# Side-chain requirements for a nanobody against a four-helix bundle protein

The site considered here, on a four-helix bundle protein from the Microgenomates group, poses a problem of mixed chemistry. A loop between helices presents backbone polar groups, while the helices beside it place hydrophobic side chains among charged and polar ones. A binder must cover nonpolar surface while compensating any polar group that it deprives of water.

The target has the sequence: MKTYDIHERIYKFTVRVIVLVNKLPKTPSNLVIITQILRSVTSMGANDQEADGTLTKKDFINKFGIVRKENKETNFWLRLIADTNSKEIEKEAIEILAEGKELVAIISSILNKTRKK

The starting nanobody has the sequence: QVQLVESGGGSVQAGGSLRLSCAASGNIRSISLFGWFRQGPGKEREGVASIRPARGTTYYTDSVKGRFTISQDNAKNTIYLQMNSLKPEDTAMYFCAGITERNALTGLMEDYNYWGRGTQVTVSS

The two are predicted to dock like this:
């Protein structure tokens, strides 16, 4: 597995979320969710970029910990989107959420390995 | 195997500039992350900057951010560290290093496989 595979997966996840969000009807609830999920997923992507190539364990754990936190929040918003929109939106949101959950597990494993170093 | 050779060190007055070079040879395409490290008198070796050759992305420690720039010249297989606004605290032996592990997410010192011999930088007040 390449050193940048997780970074590329996170970037692609970010893109998939943004593309889904652009499809949402502009209902009052969706407008709130759109604002929140765009903040969390873009923060996830940006903090991932800042964690890349860090030179201390402390800096990596701090930045990548934020990635995990924002990933979990994004997953929550994806679940709300799935539960409150059309069947077509639900299907896409659930597929993206499945990747988001896998990413939380991978990121958690990476953080645990880094702490034990 | 990879070999890394630093050059460009020297003495300079505070506020001055120096450009360090790291010439890479051998199986350099196996390097996933290049880093500059430094070790001051009586201090532990510490990271300064890193660059991912494939993406061109960079990282800097807070103490050098805005003053130092890491860059690469793929045609010459050379990594540079441009050091501006130098301070006496920057006085150190500077080392170039590389990681060959494809899944290395960080540039932690213990993960570097290849190290140069170092080049001395001395900044007088």
């Amino acid at each position: 597995m390449k050193t940048y595979d997780i970074h590329e997966r996170i970037y692609k996840f970010t893109v998939r979320v943004i593309v889904l969000v652009n499809k949402l009807p502009k209902t009052p609830s969706n407008l709130v969710i759109i604002t929140q999920i765009l903040r969390s997923v873009t923060s996830m992507g940006a903090n991932d970029q800042e964690a890349d190539g860090t030179l201390t364990k402390k800096d990596f754990i701090n930045k990548f910990g934020i990635v995990r936190k924002e990933n979990k929040e994004t997953n929550f918003w994806l679940r709300l989107i799935a539960d409150t929109n059309s069947k077509e939106i639900e299907k896409e949101a659930i597929e993206i959420l499945a990747e988001g959950k896998e990413l939380v597990a991978i990121i958690s494993s990476i953080l645990n390995k880094t702490r034990k170093k | 195997q990879v070999q890394l050779v630093e050059s460009g060190g020297g003495s300079v007055q505070a506020g001055g500039s120096l450009r360090l070079s790291c010439a890479a040879s051998g199986n350099i395409r196996s390097i996933s992350l290049f880093g500059w490290f430094r070790q001051g008198p009586g201090k532990e070796r510490e990271g300064v900057a890193s660059i991912r050759p494939a993406r061109g992305t960079t990282y800097y420690t807070d103490s050098v951010k805005g003053r130092f720039t890491i860059s690469q010249d793929n045609a010459k297989n050379t990594i540079y560290l441009q050091m501006n606004s130098l301070k006496p605290e920057d006085t150190a032996m500077y080392f170039c290093a590389g990681i060959t592990e494809r899944n290395a997410l960080t540039g932690l010192m213990e993960d570097y496989n290849y190290w140069g011999r170092g080049t001395q930088v001395t900044v007088s007040s």

All structures and binding effects described here are computed predictions, with no experimental measurement behind them. Residues are numbered sequentially along each chain, without an antibody numbering scheme. Every mutation is in the binder, and each mutant is made from and compared with the incumbent, the best design so far.

In the starting model, the binder's Leu33 in CDR1 and Ser50, Arg52, Thr57 and Tyr59 in CDR2 gather around the target loop that runs from Asp52 to Thr56. CDR3 touches both this loop and the neighbouring helices.

(1) The double mutant Tyr59Phe, Asn103Gln is predicted to bind worse than the starting design. In the incumbent, Tyr59 lies against target Gly53, Thr54 and Leu55 and hydrogen-bonds to target Asp59, whereas Asn103 in CDR3 only grazes target Thr3. Phenylalanine lacks the tyrosine hydroxyl, so loss of that bond is a plausible cause. However, the mutant yields no reliable model of the complex, and the two mutations cannot be separated.

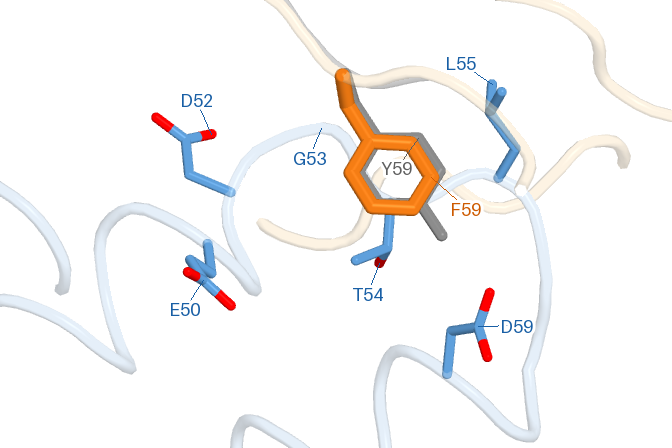
The Tyr59Phe mutation near target Gly53, Thr54, Leu55 and Asp59, with the old side chain in gray, the new one in orange and target residues in blue. Dashes in these pictures mark polar contacts in a single prediction; the text follows the consensus of the predictions, so the two can differ.

(2) Gly107Met, in CDR3, is predicted to impair binding severely. The backbone of Gly107 hydrogen-bonds to the backbone of target Thr54, which brings the chains close together. The mutant cannot be placed on the target with confidence, but a long, nonpolar side chain may be hard to accommodate so near the loop's polar backbone.

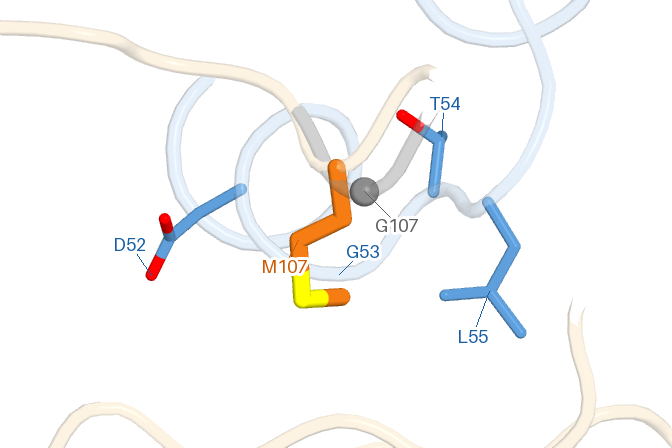
The Gly107Met mutation beside target Asp52, Gly53, Thr54 and Leu55.

(3) Asn103Pro is inferior to the incumbent by the score. The asparagine's marginal contact with target Thr3 does little to explain this, and the mutant's binding geometry is uncertain. Proline removes a backbone NH and restricts backbone rotation, so it may disturb the shape of CDR3.

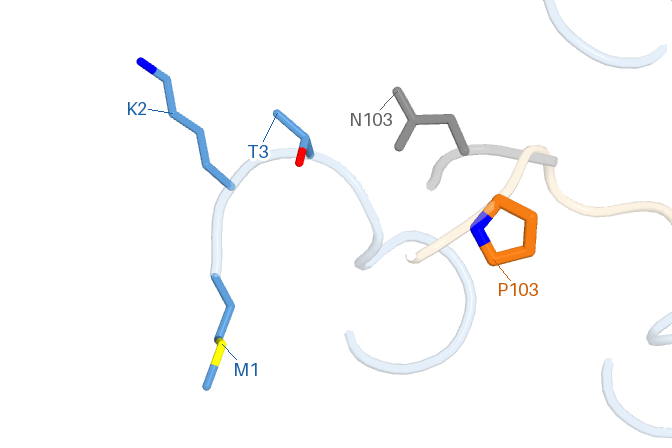
The Asn103Pro mutation with target Met1, Lys2 and Thr3.

(4) Together, Arg55Leu in CDR2 and Leu108Glu in CDR3 are predicted to destabilize the complex greatly. Arg55 forms a salt bridge with target Glu8, and Leu108 rests against target Thr56 and Lys57. The pair removes a charge from an ion pair and introduces one at a packing contact. Either change could be costly, and there is no dependable mutant structure to help distinguish them.

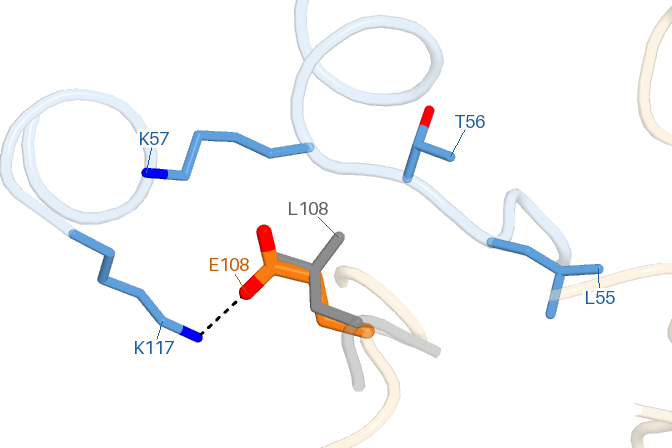
The Leu108Glu mutation near target Leu55, Thr56, Lys57 and Lys117.

(5) Ala104Gly, in CDR3, is predicted to be harmful. Ala104 has no persistent contact with the target and the mutant has no well-defined placement, so contacts offer no explanation. Glycine may make the loop more flexible and therefore more costly to order on binding.

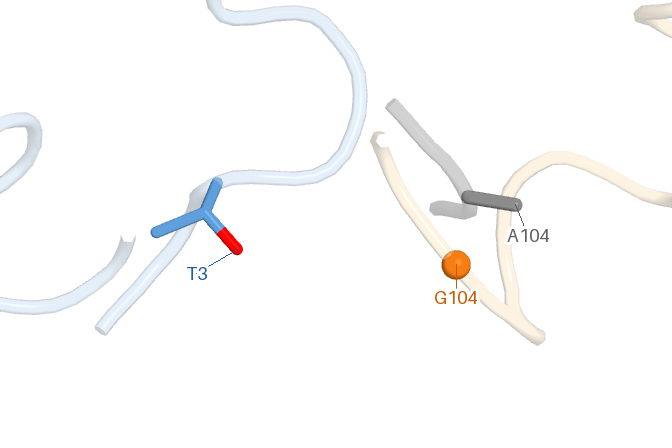
The Ala104Gly mutation with target Thr3.

(6) The Gly107Val mutant is predicted to bind worse. Whether the backbone bond to target Thr54 survives is unknown, because the modelled complex is unreliable. Like methionine, valine adds bulk without offering the target backbone a polar partner, and its smaller size may account for the milder penalty.

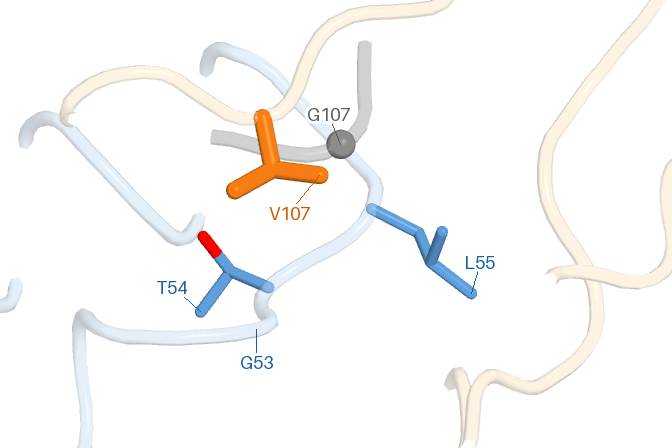
The Gly107Val mutation beside target Gly53, Thr54 and Leu55.

(7) Combining Asn103Pro with Asn113Asp, both in CDR3, is predicted to impair binding. Binder Asn103 only brushes target Thr3, binder Asn113 has no lasting target contact, and the mutant's orientation is unresolved. Since the proline alone is also unfavorable, the result shows only that the aspartate does not rescue it. The starting design remains the incumbent.

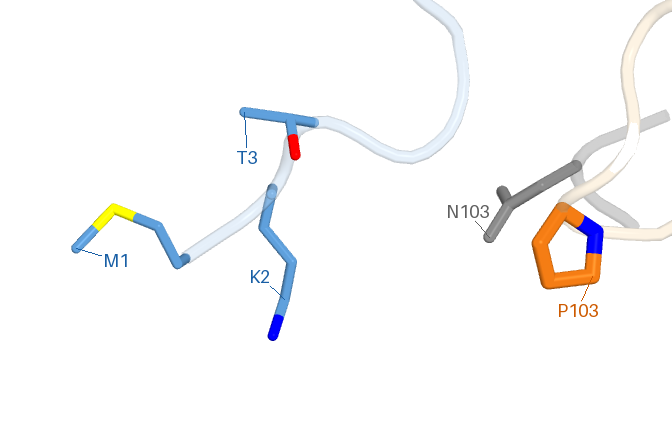
The Asn103Pro mutation near the target's N-terminal Met1, Lys2 and Thr3.

(8) The double mutant Ala104Ser, Gly107Thr is predicted to bind better and becomes the incumbent. Where alanine has no steady partner, Ser104 makes a backbone hydrogen bond to target Thr3 and also bonds to target Lys117. In place of glycine's backbone pairing with target Thr54, Thr107 hydrogen-bonds to the backbone of target Gly53 and Thr54 and sits against Gly53. Threonine resembles valine in shape, which suggests that its hydroxyl suits this polar setting, although neither mutation is tested alone. The wider interface also shifts: binder Ser50 and framework Phe37 meet target Leu55, and binder Arg102 gains a salt bridge with target Asp52. Meanwhile, binder Thr57 loses its hydrogen bond to Asp52, and binder Leu105 its backbone bond to Gly53.

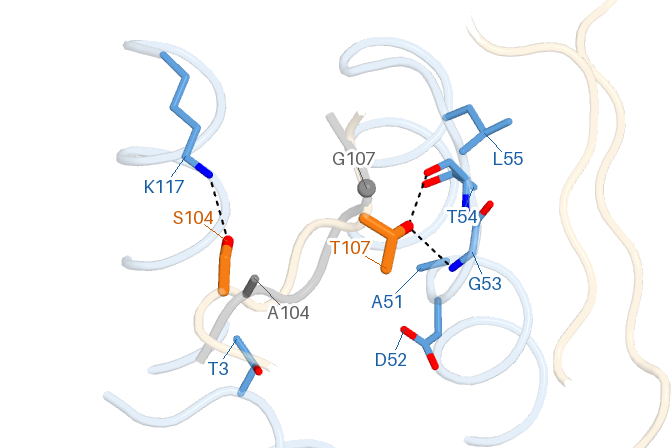
The Gly107Thr and Ala104Ser mutations with target Thr3, Asp52, Gly53, Thr54 and Lys117.

(9) Leu108Phe is predicted to be harmless but of no clear benefit, and the incumbent stands. Leucine now contacts target Leu55, Thr56 and Lys57; phenylalanine keeps these partners and also reaches target Phe60 and Thr114. The position appears to tolerate a larger hydrophobic group, but touching more of the target does not in itself improve predicted binding.

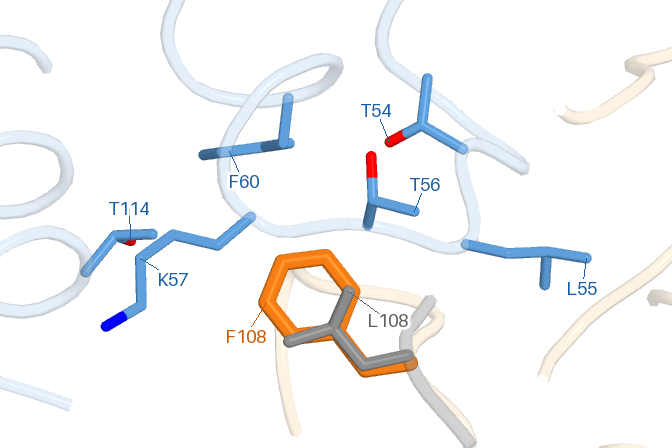
The Leu108Phe mutation among target Leu55, Thr56, Lys57, Phe60 and Thr114.

(10) The mutant carrying Arg102Tyr and Leu105Lys, both in CDR3, is far inferior by the score. Leu105 occupies a largely hydrophobic patch formed by target Thr3, Ile6, His7, Phe60, Phe64 and Ile110, of which lysine retains only Ile110. Tyr102 gives up the salt bridge with target Asp52 and finds no stable replacement. Binder Thr107 also loses its bond to target Gly53, and a new salt bridge from binder Glu110 to target Lys117 is not enough to compensate. A charge in a nonpolar patch and a broken ion pair probably both contribute.

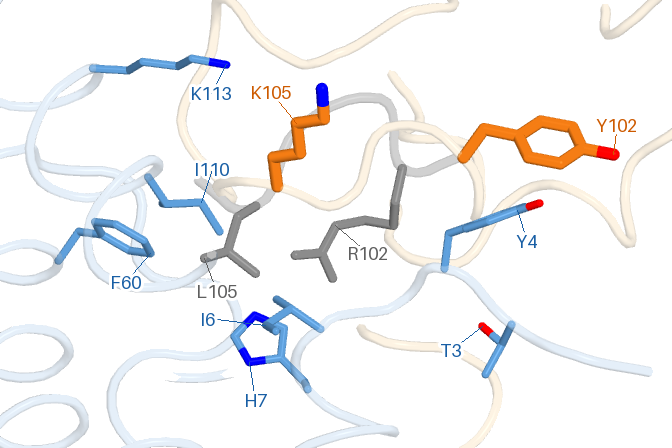
The Leu105Lys and Arg102Tyr mutations with target Thr3, Ile6, His7, Phe60 and Ile110.

(11) Leu33Arg is predicted to destabilize the complex. Leucine touches target Gly53, while arginine keeps that contact and adds both packing and a salt bridge with target Asp52, so the contacts alone do not explain the outcome. Binder Arg52 and Arg102 already pair with this aspartate, and another arginine may cost more in desolvation and repulsion than it returns.

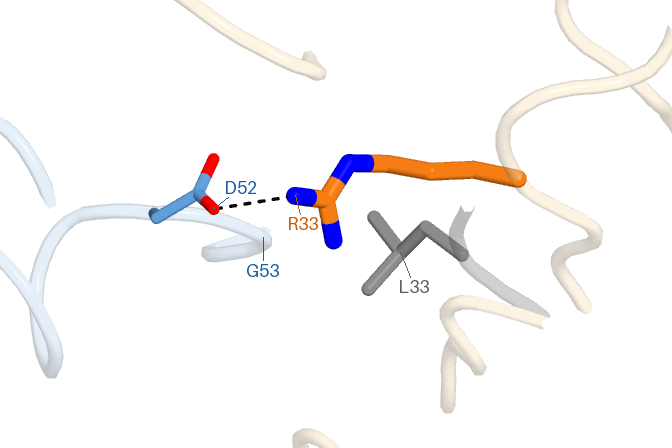
The Leu33Arg mutation beside target Asp52 and Gly53.

(12) Leu105Phe is predicted to improve binding and is carried forward. Of leucine's broad set of partners, phenylalanine keeps only target Ile6 and Ile110, so the gain is not evident from the extent of contact. A rigid, uncharged ring may fit these aliphatic side chains more effectively, without the desolvation cost expected for lysine.

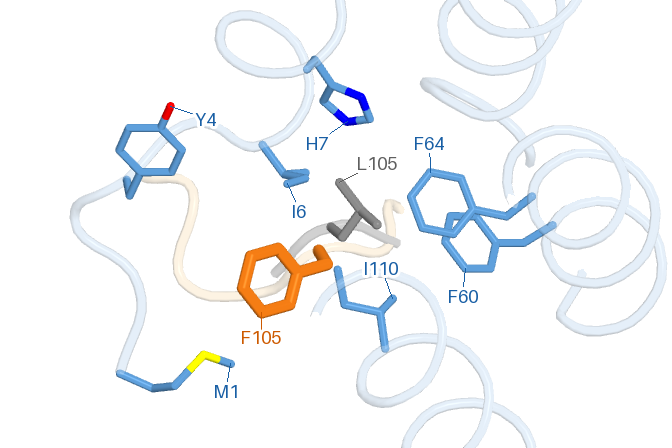
The Leu105Phe mutation among target Ile6, His7, Phe60, Phe64 and Ile110.

(13) On its own, Arg102Tyr is predicted to be harmful. The salt bridge with target Asp52 again disappears, tyrosine makes no consistent contact, and binder Arg52 loses a hydrogen bond that it makes to target Gln49 in the incumbent. This single mutation isolates the value of Arg102, which most likely lies in pairing with the aspartate.

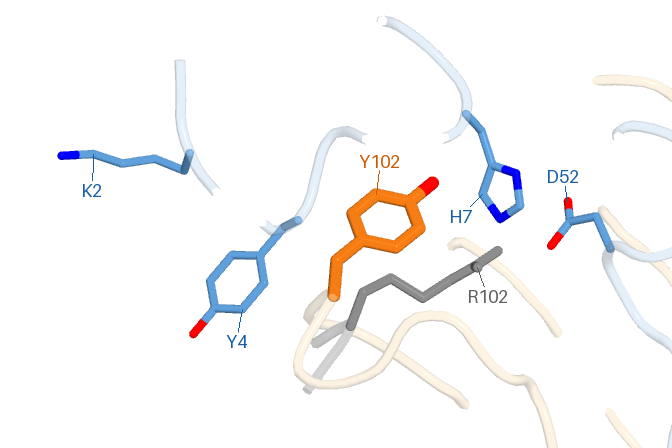
The Arg102Tyr mutation with target Lys2, Tyr4, His7 and Asp52.

(14) Together, Leu33Phe and Arg55Phe are predicted to stabilize the complex, and both enter the incumbent. Phe33 extends leucine's contact with target Gly53 to include Asp52, covering the same residues as arginine at this position but without its charge. Binder Arg55, which by this stage hydrogen-bonds to target Gln49, gives way to a phenylalanine with no regular partner. Elsewhere, binder Phe105 gains contact with target Tyr4 and a backbone hydrogen bond to target His7. The contacts point toward Phe33, but the benefit can be assigned only to the pair.

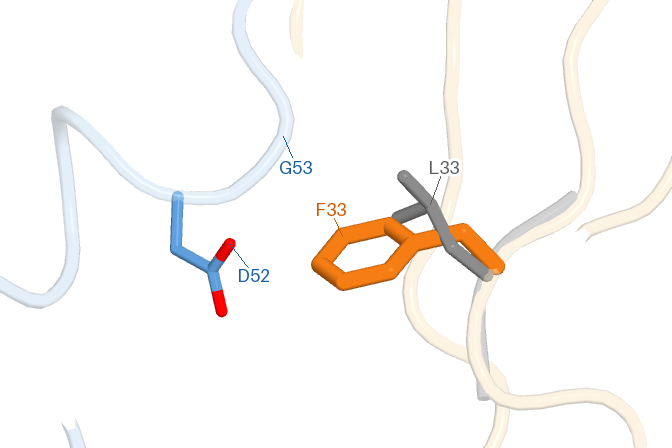
The Leu33Phe mutation beside target Asp52 and Gly53.

(15) Phe105Tyr is superior by the score and is retained. Phenylalanine lies against target Thr3, Tyr4, Ile6 and Ile110. Tyrosine keeps the Ile110 contact and the backbone bond to target His7, exchanges the other packing for target Phe60, and hydrogen-bonds to target Thr114. Binder Arg52 loses its packing against target Asp52 but keeps the salt bridge. The added hydroxyl plausibly anchors the ring to a polar partner at the edge of the hydrophobic patch.

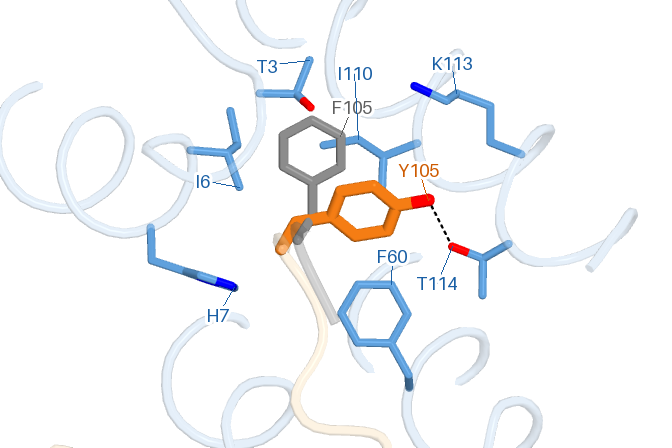
The Phe105Tyr mutation among target Ile6, His7, Phe60, Ile110 and Thr114.

The best design overall carries Leu33Phe, Arg55Phe, Ala104Ser, Leu105Tyr and Gly107Thr. It is predicted to bind far better than the starting nanobody, and its interface is modelled with confidence.

Its sequence is: QVQLVESGGGSVQAGGSLRLSCAASGNIRSISFFGWFRQGPGKEREGVASIRPAFGTTYYTDSVKGRFTISQDNAKNTIYLQMNSLKPEDTAMYFCAGITERNSYTTLMEDYNYWGRGTQVTVSS

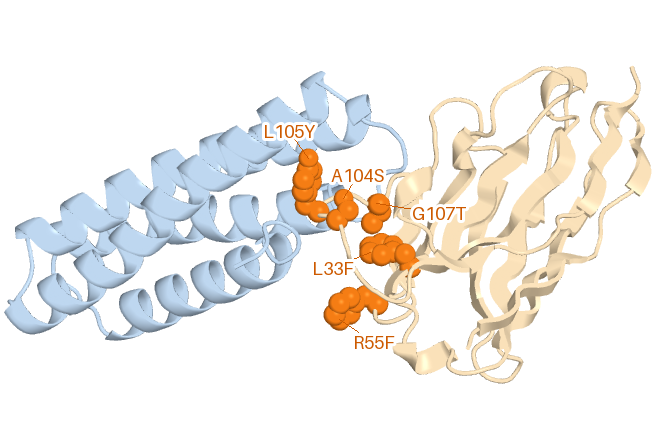
The whole final complex, with the target in pale blue, the binder in pale orange and the side chains that differ from the start as orange spheres.

The predictions favor a binder that engages both the target loop and the adjoining helical patch. At the patch, binder position 105 is best served by an aromatic ring, with tyrosine preferred among the residues tried, apparently because it combines packing against target Phe60 and Ile110 with a bond to Thr114. Binder Thr106 adds contact with Phe60. At the loop, the favored design presents a compact hydroxyl-bearing residue, Thr107, to the backbone of target Gly53 and Thr54, in combination with Ser104.

Around target Asp52, the predictions favor arginines at binder positions 52 and 102, with an uncharged, hydrophobic residue at 33. Target Leu55 is covered by binder Phe37, Ser50, Tyr59, Leu108 and Tyr112, with Tyr59 also bonding to target Asp59, and position 108 accepts leucine or phenylalanine. The changes to avoid, by these predictions, are nonpolar bulk at 107, proline at 103, glycine at 104, arginine at 33 and loss of the arginine at 102. Charge at 105 or 108 and removal of the Tyr59 hydroxyl are also suspect, although that evidence comes only from double mutants.